Target, a tail fibers protein (possibly a single domain of it): MINTEALLPKFFAFDDSLMLEKFDGAIEITEQQYSDALAAKIDGRKAFVRDGELIIYTGKVTAYLKADCTKQKEFNDKTLVTDDYTLNVPATRFDEWINDEWLTNQSNKYIVEYDTVDSVRRNLYLQVSDPLYNKARRLERNGEIDKANDYYAQADASVIKIEAQNPWPINPLASQ

Starting design, a 63-residue minibinder: SRRRLRRFTVPVPRHLNNGDDDDDDGRRTLEFVVPVDTDDDEEAERVVERAREQARAPILALR

Predicted structure:
Amino acid sequence: MINTEALLPKFFAFDDSLMLEKFDGAIEITEQQYSDALAAKIDGRKAFVRDGELIIYTGKVTAYLKADCTKQKEFNDKTLVTDDYTLNVPATRFDEWINDEWLTNQSNKYIVEYDTVDSVRRNLYLQVSDPLYNKARRLERNGEIDKANDYYAQADASVIKIEAQNPWPINPLASQ
Amino acid sequence: SRRRLRRFTVPVPRHLNNGDDDDDDGRRTLEFVVPVDTDDDEEAERVVERAREQARAPILALR
């Protein structure tokens, strides 16, 4: 064997720093570990010594609050995610964390969706169909029956369109 | 004897500095430390410069 001890590069880590020379308290690491730690630092990730081992953060992660799936938080590494958060992505804003998974609360989803459709329909009736009915009734009172009937037809058509474009959600309990 | 750590920086090479290297004022740097045994300022500076050059090679080897 050729004596390469003095010619071989040696790599060290101390606290959150990398070193190429021995220092009291520094740990010796492999060339691959040094390279991986450099790459992490270039990416803005942390690399540091803990309990005599080099720890390299693998990247920021987004986690979701188990108590409220609409709340999320970014962590600098997956090992920093606290127990009140999960990395599992909820499918809807109505998901609840049950038995280590997101389950959609179908009843709550239905109630919110129903109220949304109801509000949209009521606003459209107010803005579109109700004025047409009011104009038809006014023309009818004035004896202009043919014009009144045209406005009644327009109002009826607008209601059909509003309801076709804004259908009620299906009640999950009705499908049982 | 008591050894001290000196801090130095190496700029991130352009091919590794994802989109942030088109402005020298915003150029990212990496910080390193090197132990220094000496009270002689000239010798200390030679140690730091040797360490800086040694630190460049592994950075340039990244892909």

The site on the target has a strand portion (F14, S17, L18, M19), nearby loop residues including F11 and L20 to D24, and a helical face running from E31 to D43. In the starting design, binder L5, V33 and P35 lie against the strand portion and its loop. Binder F32, P58, I59 and L62 meet the helix, while V12, L16, R28 and L30 gather around target K41 and I42 at its end.

All structures and effects on binding here are computed estimates, presumably reasonable ones, and none is measured. Each candidate is made from and compared with the parent, the best design up to that point.

## Candidate 1: R56L

When R56L is applied, contact with the target is predicted to weaken sharply. R56, on the binder's helix, has no stable contact with the target, yet with leucine there the binder cannot be placed reliably. The contacts do not explain this.

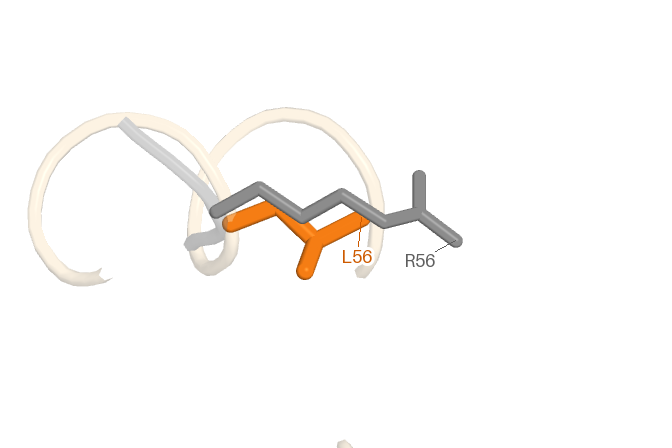
R56L, with no target residue near enough to draw; close-ups show the old side chain in gray, the new in orange and target residues in blue. These views use one predicted model apiece and draw its polar contacts as dashes; the text counts only contacts that most of the models share.

## Candidate 2: P58F+I59L

When P58F+I59L is introduced, the modelled complex is much weaker. In the parent, these helix residues rest on target Y34 and L38 respectively. Both replacements are hydrophobic but differently shaped, and no dependable pose emerges. Either could be responsible.

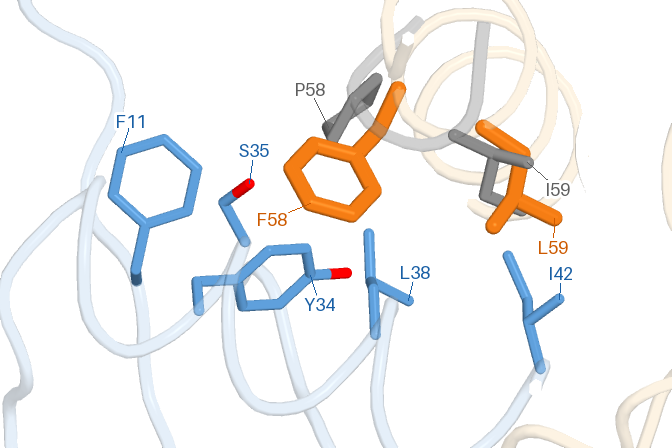
P58F+I59L overlaid on the parent's pose, with target F11, Y34, S35, L38 and I42.

## Candidate 3: L16I+Q54Y

The predicted effect of L16I+Q54Y on binding is strongly unfavorable. Binder loop residue L16 leans on target I42, while helix residue Q54 only grazes target L20. With the branch point moved at 16 and a ring added at 54, the binder's placement becomes uncertain.

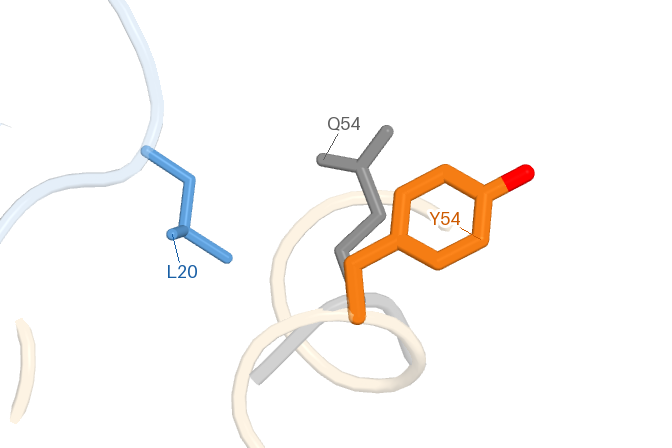
Q54Y overlaid on the parent's pose, beside target L20.

## Candidate 4: L16I+Q54A

Consider L16I+Q54A, which is expected to worsen binding greatly. The pose is again unreliable, even with a small residue beside target L20, so tyrosine's bulk cannot explain both results. The shared L16I may disturb the fit against target I42, but it is never tested alone.

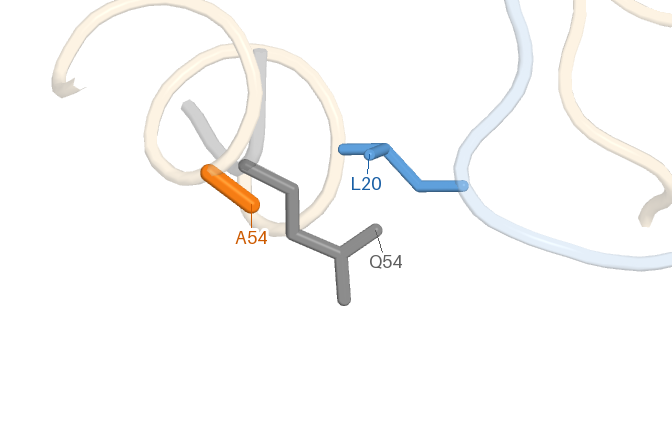
Q54A beside target L20.

## Candidate 5: L30M+R50I

With L30M+R50I applied, modelled contact with the target weakens severely. L30, on the binder's second strand, sits against target K41 and I42, whereas helix residue R50 makes no lasting contact. The pair trades a branched side chain for a flexible one and removes a charge, leaving no clear pose and no way to separate the effects.

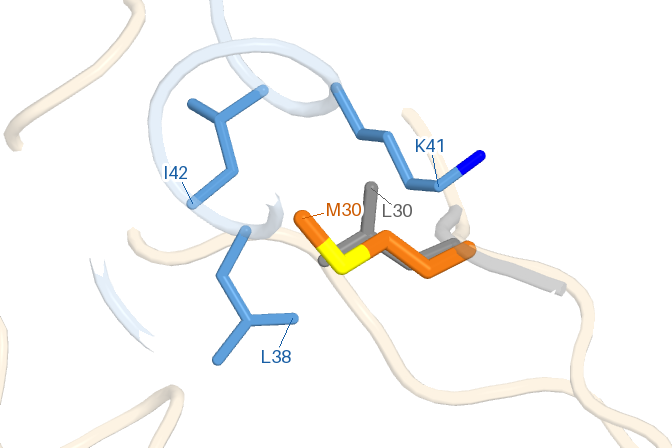
L30M overlaid on the parent's pose, with target L38, K41 and I42.

## Candidate 6: R50F+Q54Y

Introducing R50F+Q54Y gives a far weaker predicted complex. Two polar helix residues that hardly engage the target become aromatic, and the binder finds no convincing placement. Lost contacts offer little explanation, since there are almost none to lose.

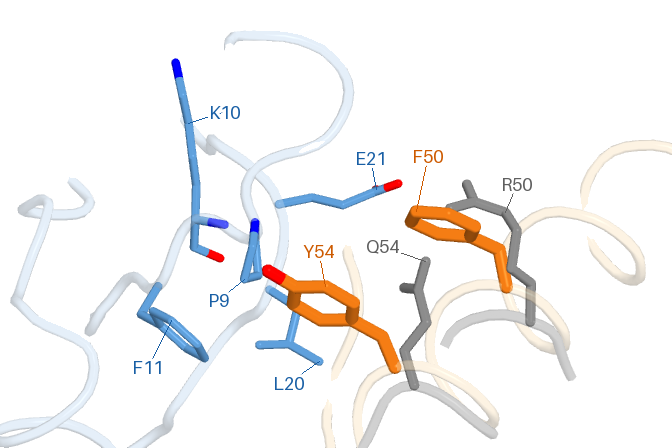
R50F+Q54Y overlaid on the parent's pose, with target P9, K10, F11, L20 and E21.

## Candidate 7: I59V

For I59V, the computed effect on binding is highly unfavorable. Valine is one carbon smaller than the isoleucine that meets target L38, and this alone leaves the pose uncertain. Position 59 may need enough reach to cover that leucine.

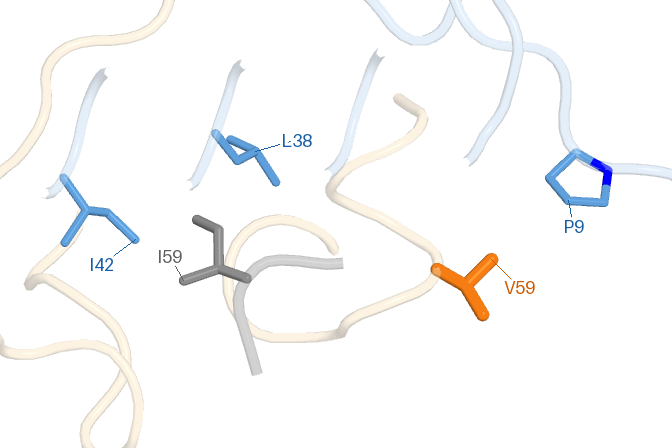
I59V overlaid on the parent's pose, with target P9, L38 and I42.

## Candidate 8: V33L

Consider V33L, which is predicted to improve binding. On the binder's second strand, valine touches target S17 and M19. Leucine keeps both and extends to F14, and a backbone-to-backbone hydrogen bond with target L18 appears. The longer side chain probably fills this largely nonpolar patch better. V33L is carried forward in the new parent.

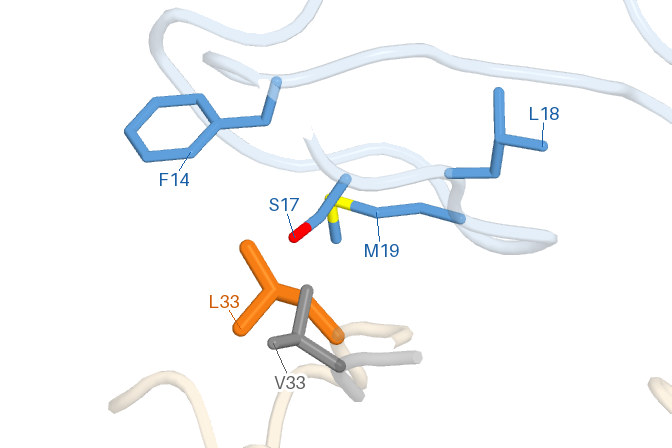
V33L with target F14, S17, L18 and M19.

## Candidate 9: F32V

When F32V is applied, contact with the target should weaken drastically. The parent's F32 spans target L18 and L38, bridging the strand and helix portions of the site. Valine gives no trustworthy pose, probably because it is too small to cover that gap.

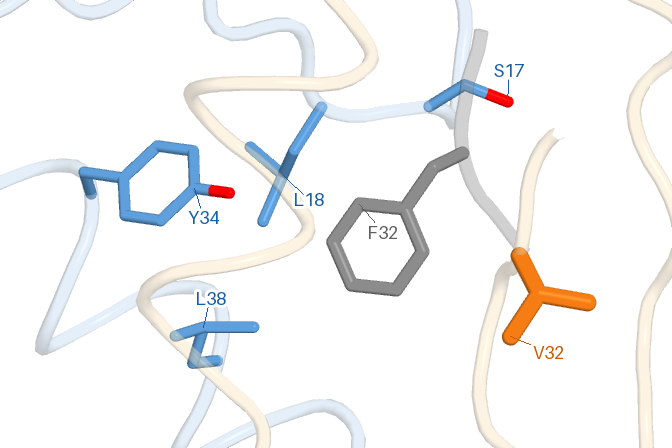
F32V overlaid on the parent's pose, with target S17, L18, Y34 and L38.

## Candidate 10: F32L+L33V

When F32L+L33V is introduced, the modelled complex is weaker. Binder L32 only brushes target L18, Y34 and L38. V33 loses target F14, though it keeps S17, M19 and the backbone bond to L18, and binder I59 comes away from target L38. Both smaller side chains plausibly contribute to the looser fit.

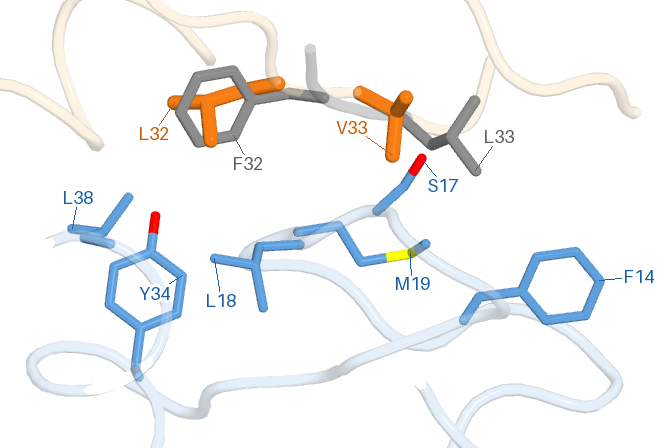
F32L+L33V with target F14, S17, L18, M19, Y34 and L38.

## Candidate 11: P35D+P58M

The expected effect of P35D+P58M on binding is very unfavorable, and the pose cannot be established. Binder P35 nestles against target M19, E21 and F23, while P58 meets Y34. Aspartate would put a negative charge beside E21 and two hydrophobic residues, a plausible mismatch, although P58M may also matter.

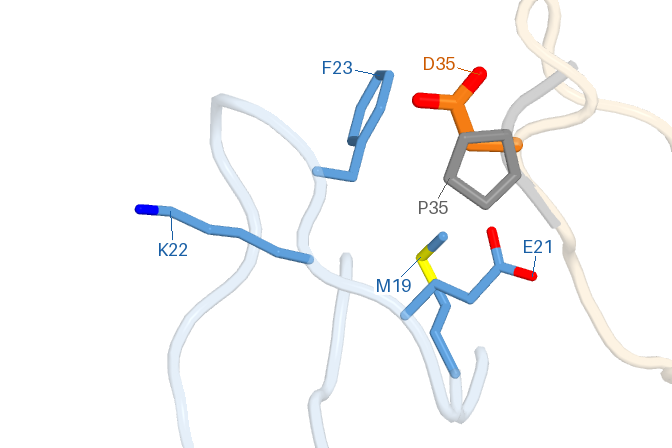
P35D with target M19, E21, K22 and F23.

## Candidate 12: L5E

Consider L5E, which is predicted to worsen binding considerably. L5, on the binder's first strand, lies among target F14, M19 and F23. Glutamate leaves no reliable pose, likely because a charge is costly to bury in such an oily patch.

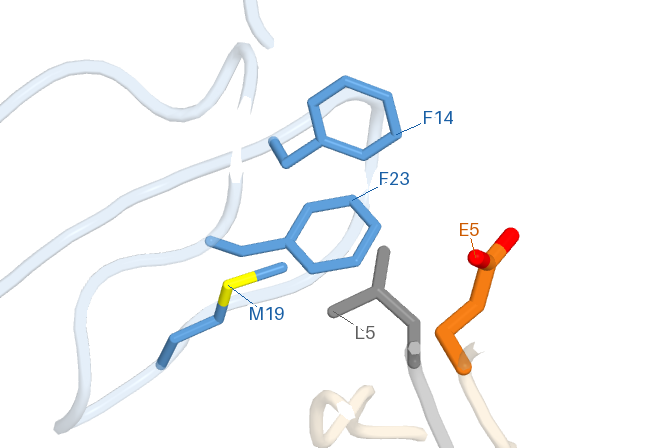
L5E with target F14, M19 and F23.

## Candidate 13: L33Y

Applying L33Y should weaken contact with the target a great deal. Where leucine fits against target F14, S17 and M19, tyrosine brings a rigid ring and a hydroxyl, and the placement becomes doubtful. The room here may suit leucine without admitting something this large.

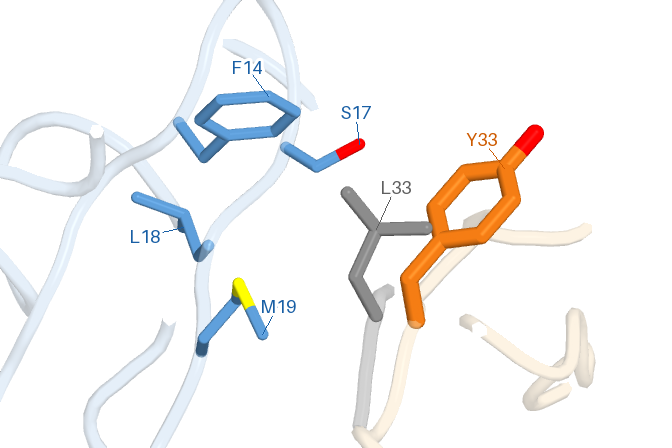
L33Y with target F14, S17, L18 and M19.

## Candidate 14: R3Q+P58R

With R3Q+P58R introduced, the predicted complex is tighter. Binder R58 keeps proline's contact with target Y34, adds F11 and forms a salt bridge with E31. Arginine suits this spot chemically, with a nonpolar stem for the rings and a charged tip for the glutamate.

Binder loop residue 3 gives up a salt bridge with target E21 and a hydrogen bond to the K22 backbone, and rests on F23 instead. Binder L62 gains target A39, while L33 loses F14 and its backbone bond to L18. R58 is a plausible source of the gain, but neither swap is isolated. Both pass into the new parent.

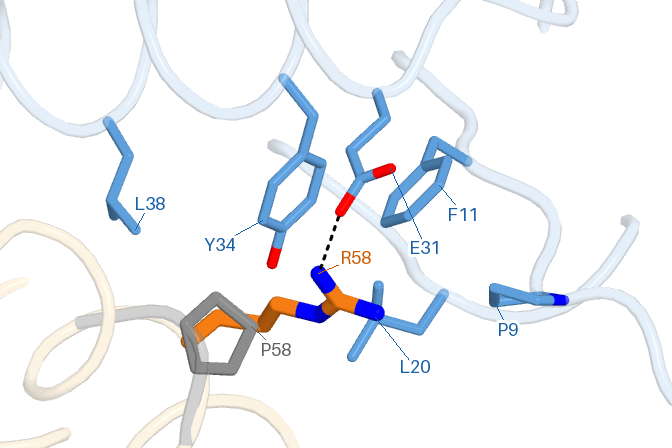
P58R with target F11, L20, E31, Y34 and L38.

## Candidate 15: R28Y+A55M+R58L

The modelled effect of R28Y+A55M+R58L on binding is unfavorable. Binder loop residue R28 donates a hydrogen bond to the target I42 backbone, whereas tyrosine finds no consistent partner. L58 touches target L20 and Y34 but loses F11 and the E31 salt bridge, and binder L62 leaves target S35.

There are gains too, including binder M55 against target Y34, Q54 against L20, and hydrogen bonds from Q3 to K22 and L33 to S17. These apparently do not make up for the losses.

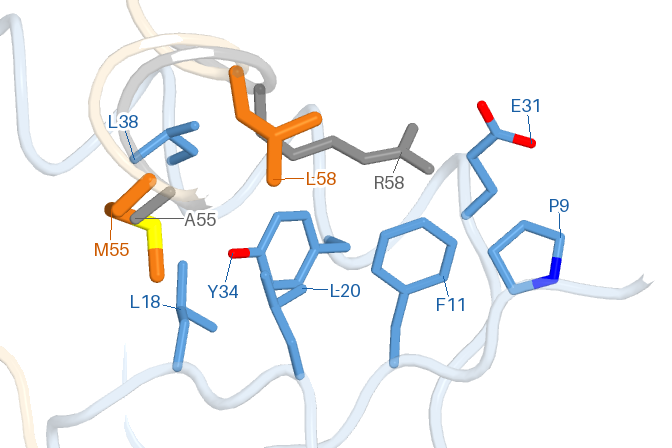
A55M+R58L with target F11, L18, L20, E31, Y34 and L38.

## Candidate 16: L5F+L33I+R58H

Consider L5F+L33I+R58H, which is expected to make binding much worse. Binder F5 keeps target F23 but loses F14, while I33 retains S17 and M19. H58 touches target F11, L20 and Y34 but, being shorter and mostly uncharged, makes no salt bridge with E31.

Binder P35 also loses target M19, although Q3 gains a hydrogen bond to the D24 backbone and Q54 reaches L20. The lost salt bridge and thinner hydrophobic packing may both contribute.

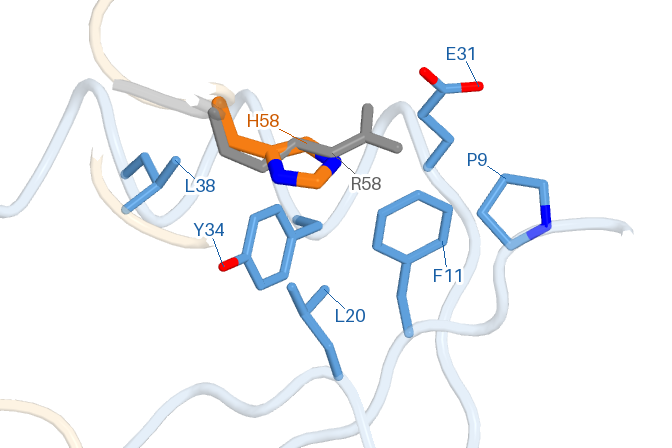
R58H with target F11, L20, E31, Y34 and L38.

## Candidate 17: L5F+L30F+L62H

When L5F+L30F+L62H is applied, predicted contact with the target weakens sharply. In the parent, binder L5 meets target F14 and F23, L30 meets K41 and I42, and loop residue L62 lies along S35, L38 and A39. Replacing these leucines with rings leaves the pose unresolved. Crowding is possible, but no single swap can be blamed.

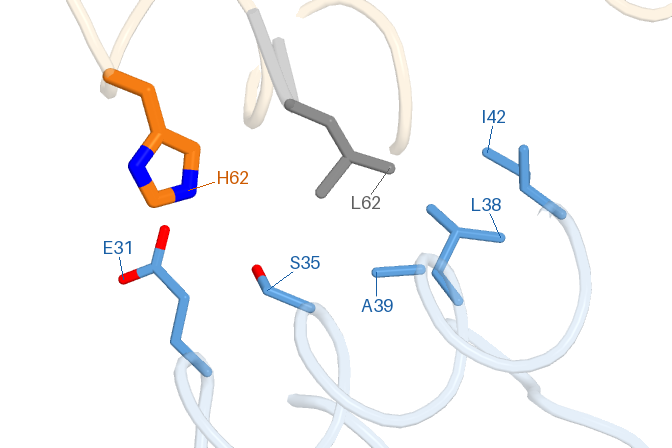
L62H overlaid on the parent's pose, with target E31, S35, L38, A39 and I42.

## Candidate 18: Q54R+A55V+I59M

When Q54R+A55V+I59M is introduced, the computed complex is tighter. Where glutamine only skims target L20, R54 lies against it, hydrogen-bonds to its backbone and forms a salt bridge with E21. Binder V55 remains marginal, just brushing target L20 and Y34. M59 preserves the contact with target L38, and binder V34 gains E21.

R54 shows the clearest new chemistry, though the credit cannot be divided. All three swaps are kept.

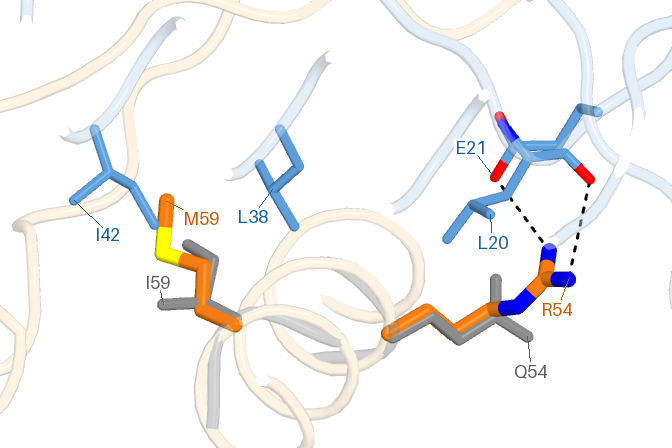
Q54R+I59M with target L20, E21, L38 and I42.

## The resulting design

The best design overall is candidate 18: SRQRLRRFTVPVPRHLNNGDDDDDDGRRTLEFLVPVDTDDDEEAERVVERARERVRARMLALR

It differs from the start by R3Q+V33L+Q54R+A55V+P58R+I59M. Its predicted binding is far better, and its interface is modelled with confidence. Binder L33 again touches target F14, and binder N18 hydrogen-bonds to target D43.

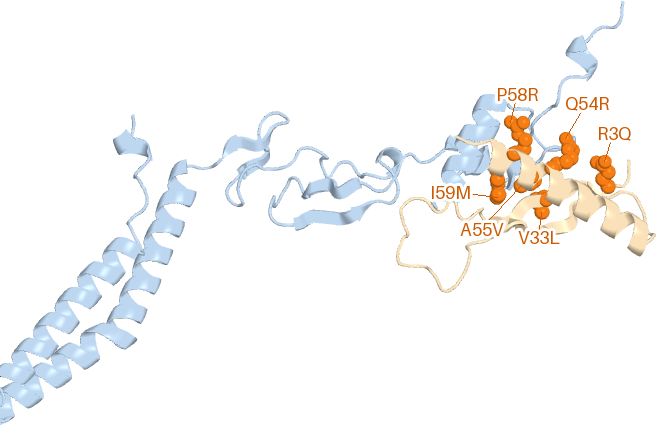
The final complex, with the target in pale blue, the binder in pale orange and side chains changed from the start as orange spheres.

## What the target wants

The predictions favor a closely fitted hydrophobic center. On the binder, that means leucine at 5 and 33 and proline at 35 against the target's F14, M19 and F23 patch, with phenylalanine at 32 bridging L18 and L38. Methionine or isoleucine at 59 and leucine at 62 cover target L38. Binder L16 and L30 stay against target I42, with R28 bonding to the nearby backbone, though these are only tested in combinations.

At the edge, the predictions favor arginine at binder 54 and 58, each laying its stem on nonpolar residues and pairing with a target glutamate, E21 and E31 respectively. Both arrive alongside other swaps, so their individual contributions are inferred.

The predictions argue most directly against a negative charge at binder 5, valine at 32 or 59, and tyrosine at 33. Candidates that turn binder R50 or R56 hydrophobic also fare poorly, so a residue without steady target contact is not necessarily free to change.